Designing a minibinder against orotate phosphoribosyltransferase

The target was orotate phosphoribosyltransferase from Carboxydothermus hydrogenoformans.

Target sequence: MFCMDLYKLFLEKKALLEGHFKLSSGLHSNKYFQCALLTAEPEIAEMLCETLAQKLRADKIEANLVIGPAIGGIILAYEMARALKVKAFFAEREEGQMRLRRGFTVKPDDKVIVVEDVVTTGGSTREVMDLVQSMGGEVVAVASLVDRSGGKVDFGVPFYPLLKVNVETYLPENCPLCAEGVPVVKPGSRK

Starting binder sequence: QSEIERELRRFLSEFFNENIIRQILSSGDPRRAAEAYAEEADMSPRQERKMLRLLRAYRREQQ

All structures and outcomes here were predicted by computer, and none was tested experimentally.

1. The first step combined Y37V and P45Q. The binder's Tyr37, in helix 3, lay against target Leu27, Thr169 and Leu171 and hydrogen-bonded to the backbone of Thr169 and Tyr170. Pro45, in helix 4, grazed target Arg93 and Gly96. The mutant was predicted to bind far less avidly than the starting design, which remained the current lead. No reliable binding arrangement emerged, perhaps because valine could not span the surface the ring had covered.

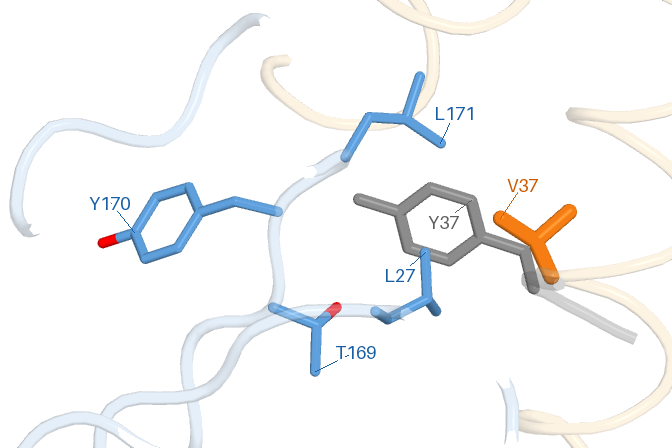
Y37V beside target Leu27, Thr169, Tyr170 and Leu171, with the old side chain gray, the new one orange and target residues blue. These views use one predicted model apiece and draw its polar contacts as dashes; some don't hold up in repeat predictions, and the text doesn't count them.

2. This step paired S27A with Y37F. The binder's loop residue Ser27 brushed target Leu171 and Glu173, while Tyr37 supplied both ring packing and hydrogen bonds. For this variant, predicted binding improved, and it became the current lead. Phe37 lost the hydrogen bonds but nestled against target Leu27, Thr169, Tyr170 and Leu171, and Ala27 still brushed Leu171. The binder's Gln23 gained packing against target Tyr170 and a hydrogen bond to the Thr169 backbone. Removing the hydroxyl may have freed that backbone for Gln23, though neither mutation was tested alone.

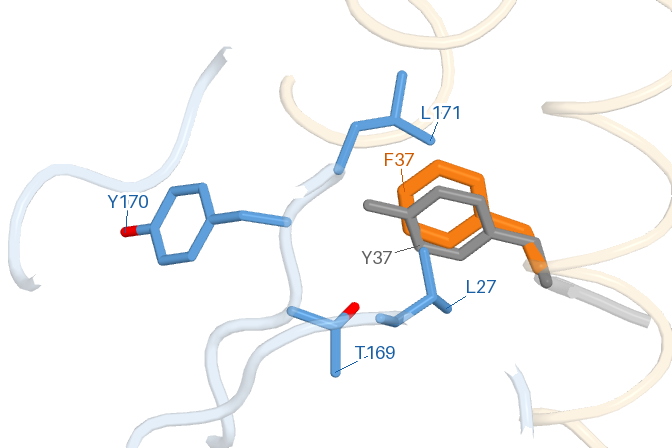
Y37F with target Leu27, Thr169, Tyr170 and Leu171.

3. F37I and A41L both altered helix 3. Phe37 covered the patch around target Leu27 and Leu171, and Ala41 met target Thr121 through packing and a backbone hydrogen bond. In silico, the pair sharply lowered affinity. The binder could not be placed with confidence, which might reflect the missing ring, crowding at Thr121, or both.

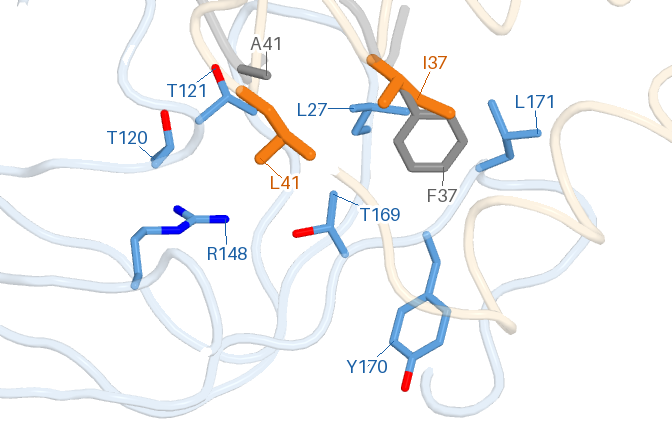
F37I and A41L amid target Leu27, Thr120, Thr121, Arg148 and Thr169 to Leu171.

4. Next came Q23Y and S44K. Gln23, in helix 2, hydrogen-bonded to target Asn174 and the backbone of Thr169 and Leu171, and rested against Tyr170 and Asn174. The binder's loop residue Ser44 only skimmed target Glu127. The mutant was expected to bind far less avidly than the current lead. It gave no trustworthy complex, plausibly because tyrosine could not reproduce the paired hydrogen-bond donor and acceptor of glutamine's amide.

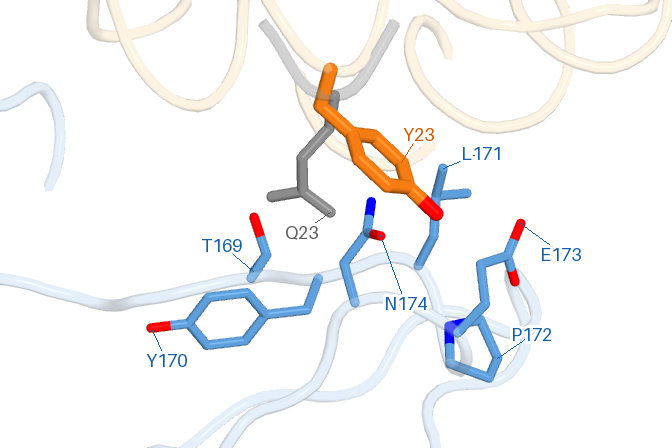
Q23Y, overlaid on the earlier design's pose, with target Thr169 to Asn174.

5. F37Q replaced the ring lying on the target's leucines, while R46S changed a helix 4 residue that had no consistent target partner. For this variant, modelled binding deteriorated greatly. Its position on the target was uncertain, and a polar amide was probably a poor match for the leucine surface.

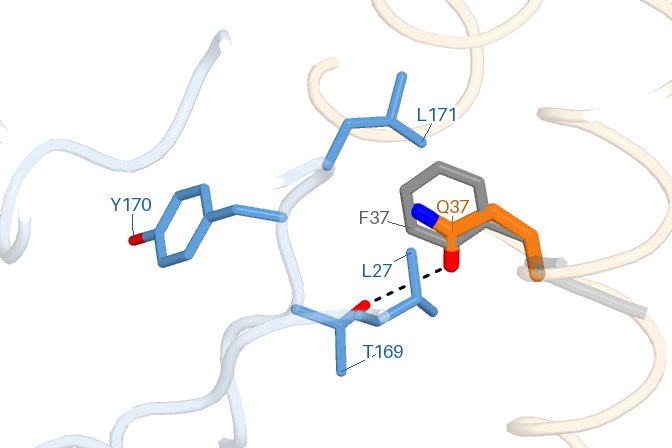
F37Q facing target Leu27, Thr169, Tyr170 and Leu171.

6. F37V was tried alone, at the binder position bridging target Leu27 and the Thr169 to Leu171 stretch. In silico, it lowered affinity steeply. No convincing interface formed. Because valine is also nonpolar, this single mutation suggested that hydrophobicity was insufficient without the ring's reach and flat face.

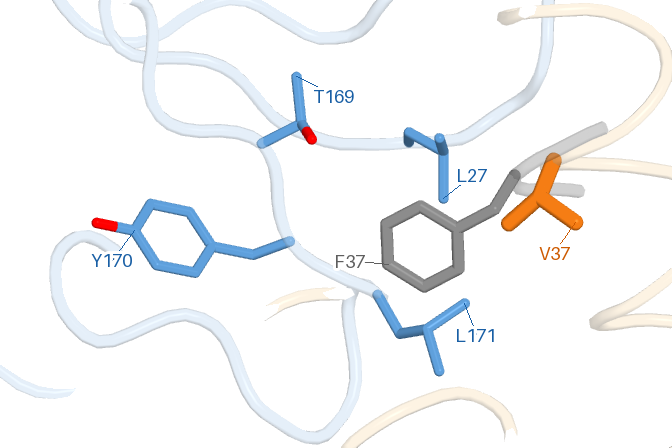
F37V near target Leu27, Thr169, Tyr170 and Leu171.

7. Q23G removed the binder side chain that hydrogen-bonded to target Thr169, Leu171 and Asn174. The mutant was predicted to bind much less avidly than the current lead. It found no dependable placement. Loss of the amide's bonds was a likely cause, although flexible glycine may also have loosened helix 2.

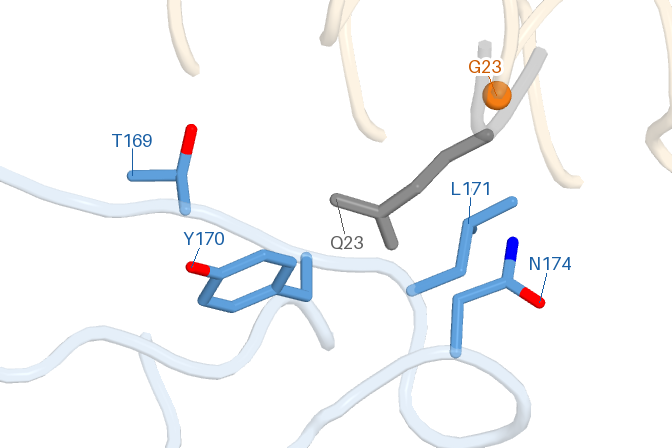
Q23G with target Thr169, Tyr170, Leu171 and Asn174.

8. F37T put threonine where the binder's ring had met target Leu27, Thr169, Tyr170 and Leu171. For this variant, computed binding deteriorated severely. The complex was poorly defined. Short, branched and partly polar, threonine presumably left much of the patch uncovered.

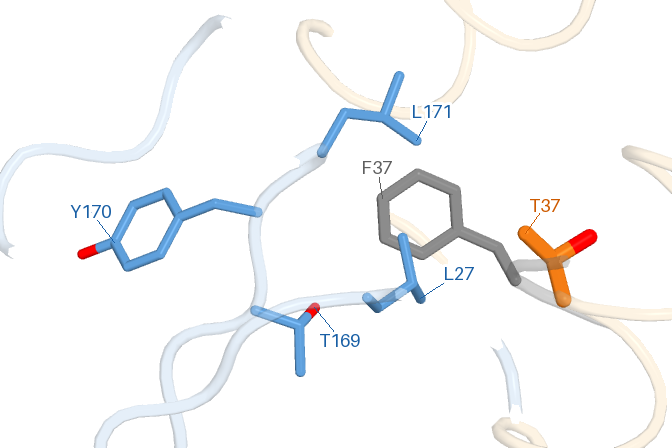
F37T alongside target Leu27, Thr169, Tyr170 and Leu171.

9. F37E and A41V changed the binder residues resting on the target's leucine patch and Thr121, respectively. In silico, they greatly lowered affinity. No contacts could be assigned reliably. Burying a carboxylate against leucines is generally costly, and valine may have crowded Thr121, but the two effects were not separated.

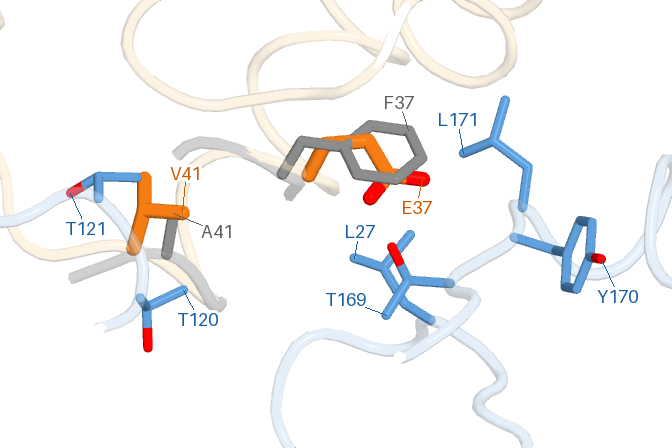
F37E and A41V, overlaid on the earlier design's pose, with target Leu27, Thr120, Thr121 and Thr169 to Leu171.

10. This step joined A36N with D42M. Ala36, in helix 3, sat against target Leu27, and Asp42, in the following loop, lightly touched target Thr121 and Ser124. The mutant was expected to bind far less avidly than the current lead. No clear binding mode appeared. Either mutation could have been a mismatch: a polar amide facing leucine, or a greasy chain facing hydroxyl groups.

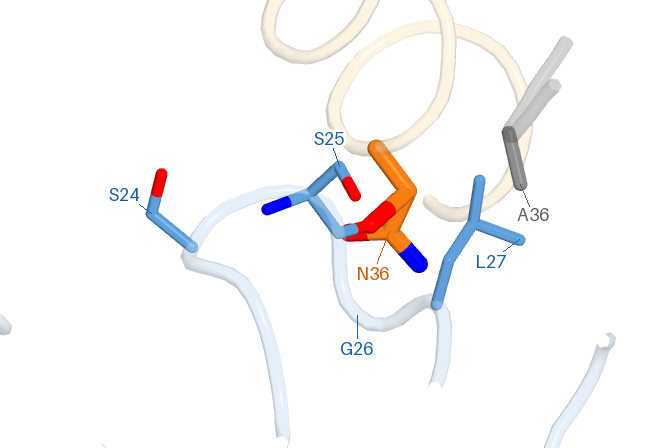
A36N beside target Ser24, Ser25, Gly26 and Leu27.

11. Q47E altered a helix 4 glutamine that made only glancing contact with target Gly123. For this variant, predicted binding improved, and the mutation joined S27A and Y37F in the current lead. Glu47 formed a salt bridge with target Arg126. Since glutamate and glutamine are similar in size, the complementary charge was the likely reason.

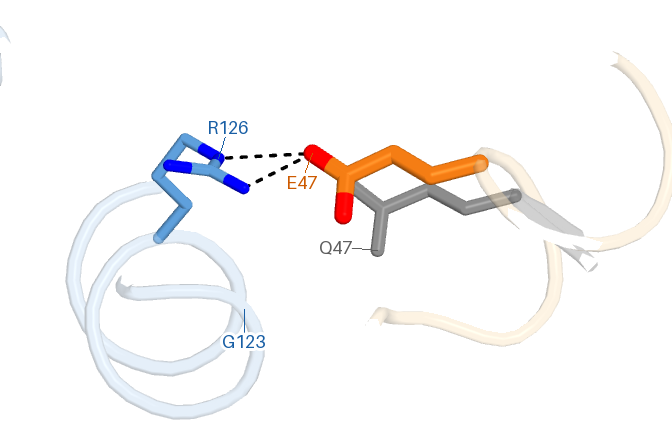
Q47E with target Gly123 and Arg126.

12. E14I came with Q23T. Glu14, in helix 1, grazed target Lys152, while Gln23 held its hydrogen bonds to target Thr169, Leu171 and Asn174. In silico, the pair lowered affinity drastically. The binder had no well-determined position. Threonine can form hydrogen bonds, but was probably too short to reach glutamine's partners.

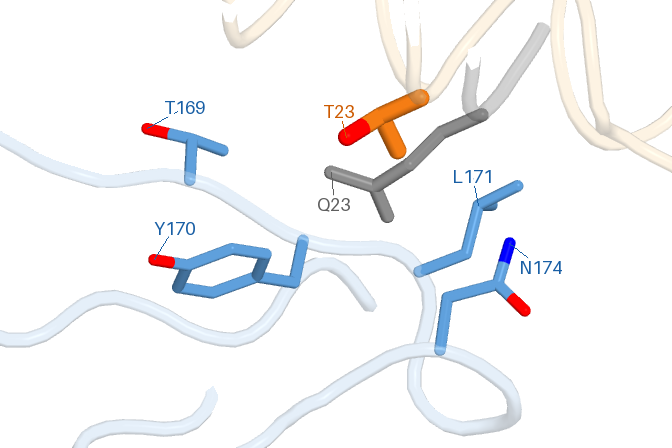
Q23T near target Thr169, Tyr170, Leu171 and Asn174.

13. E39D and A41K both lay in helix 3, where Glu39 leaned on target Ser25 and Ala41 packed and hydrogen-bonded against target Thr121. The mutant was predicted to bind far less avidly than the current lead. Asp39 scarcely reached Ser25. Lys41 made backbone hydrogen bonds to target Thr120 and Thr121, and the binder's Asp42 gained one to Thr121, but the lysine's charge sat close to target Arg148. Repulsion, perhaps with the weaker Ser25 contact, may have outweighed the added bonds.

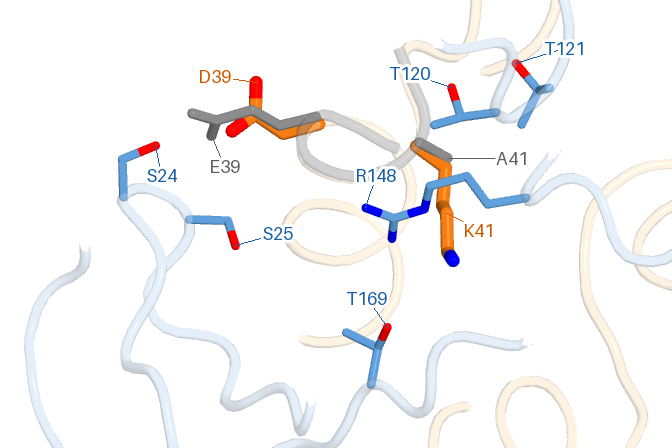
E39D and A41K amid target Ser24, Ser25, Thr120, Thr121, Arg148 and Thr169.

14. A33I and E39K changed helix 3 residues that rested on target Leu171 and Ser25, respectively. For this variant, modelled binding deteriorated greatly. Ile33 still met Leu171, and Lys39 touched target Ser24 and Ser25. The binder's Arg32 gained a salt bridge to target Glu173, and its Glu40 packed against target Thr169. However, binder Ser13, Gln23 and Phe37 lost, in turn, a hydrogen bond to target Lys152, packing with Asn174 and packing with Thr169. The bulkier isoleucine or the reversed charge may have shifted the binder off its anchors.

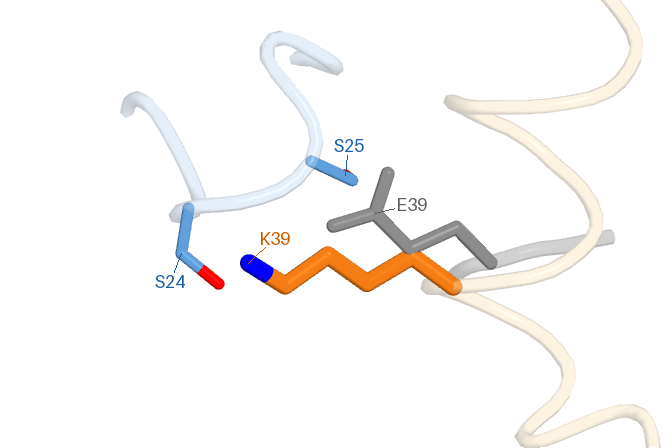
E39K with target Ser24 and Ser25.

15. I20V and Q23H both fell in helix 2. Ile20 brushed target Thr169, and Gln23 hydrogen-bonded along the same target loop. In silico, the pair sharply lowered affinity. No credible complex resulted. Histidine offers a donor and an acceptor, but its rigid ring probably could not position them as glutamine had.

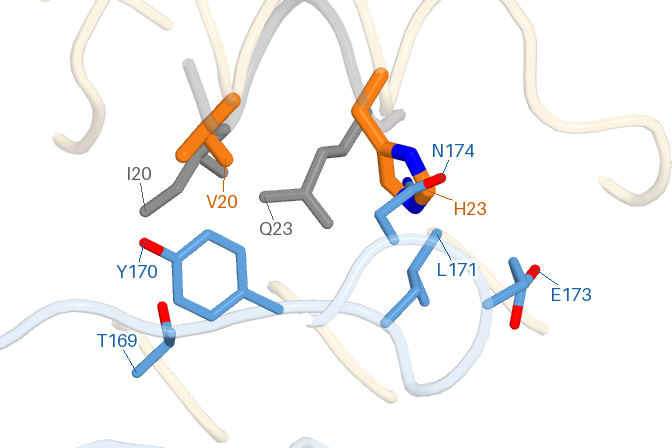
I20V and Q23H, overlaid on the earlier design's pose, with target Thr169, Tyr170, Leu171, Glu173 and Asn174.

16. E14P and E39L replaced binder glutamates that skimmed target Lys152 and leaned on target Ser25, respectively. The mutant was expected to bind much less avidly than the current lead. Pro14 grazed target Thr121 and Lys152, and Leu39 kept the Ser25 contact. Elsewhere, binder Phe37 lost its packing with target Thr169 and Tyr170, as did binder Glu40 with target Leu23. Proline may have distorted helix 1, or leucine may have suited the serine loop poorly.

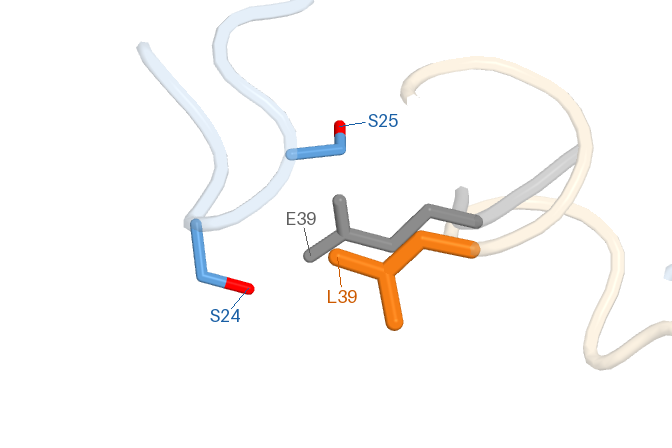
E39L beside target Ser24 and Ser25.

17. A41G was combined with M43V. Ala41 lay against target Thr121 and bonded to it through the backbone, while the binder's loop residue Met43 hardly reached that threonine. For this variant, predicted binding improved, and both mutations entered the current lead. Gly41 kept the hydrogen bonds, Val43 took over the packing, and the backbone of binder Asp42 gained bonds to target Thr121 and Gly123. Removing a methyl group may have let the backbones settle closer, though valine could equally have contributed.

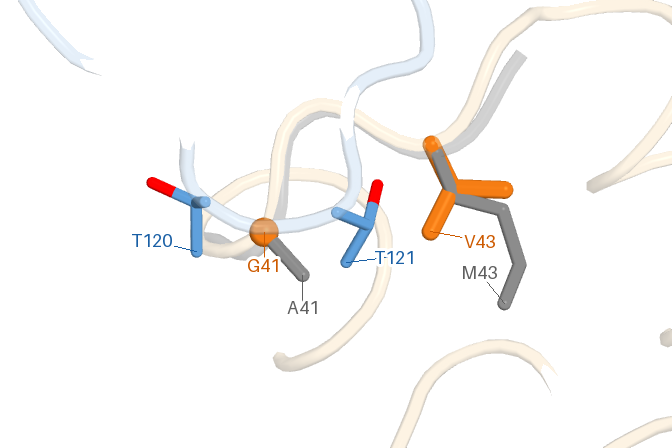
A41G and M43V with target Thr120 and Thr121.

The best design overall carried S27A, Y37F, A41G, M43V and Q47E, and was predicted to bind far better than the start, with a confidently modelled interface.

Final binder sequence: QSEIERELRRFLSEFFNENIIRQILSAGDPRRAAEAFAEEGDVSPREERKMLRLLRAYRREQQ

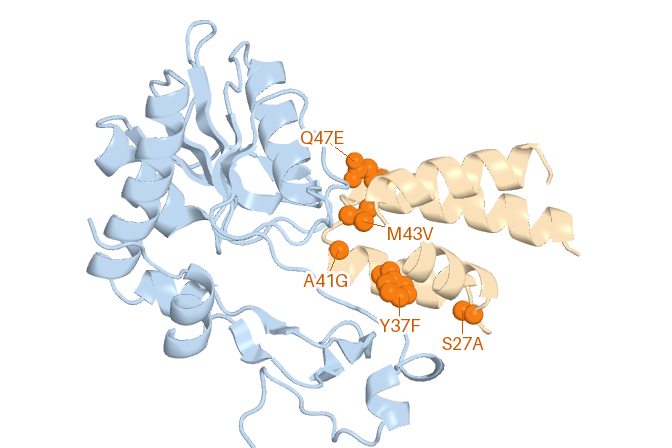
The final complex, with the target pale blue, the binder pale orange and side chains that differ from the start as orange spheres.

The predictions favored two binder anchors: an aromatic ring at position 37, phenylalanine in the best design, across target Leu27 and Leu171, and glutamine at 23, bonding along the target's Thr169 to Asn174 loop. Small residues at binder positions 33, 36 and 41, with valine at 43, were also favored, although that evidence came only from paired mutations.

Around this core, the favored design matched charges, pairing binder Glu40, Glu47 and Arg46 with target Arg148, Arg126 and Asp130, respectively. Only Glu47 was tested alone, and binder Asp42 was tolerated near the like-charged target Glu116 while hydrogen-bonding to Thr121, Gly123 and Ser124. The predictions disfavored every nonaromatic residue tried at 37, every variant that replaced Gln23 or Glu39, and every variant with a larger side chain at 33, 36 or 41, including one that put lysine beside target Arg148.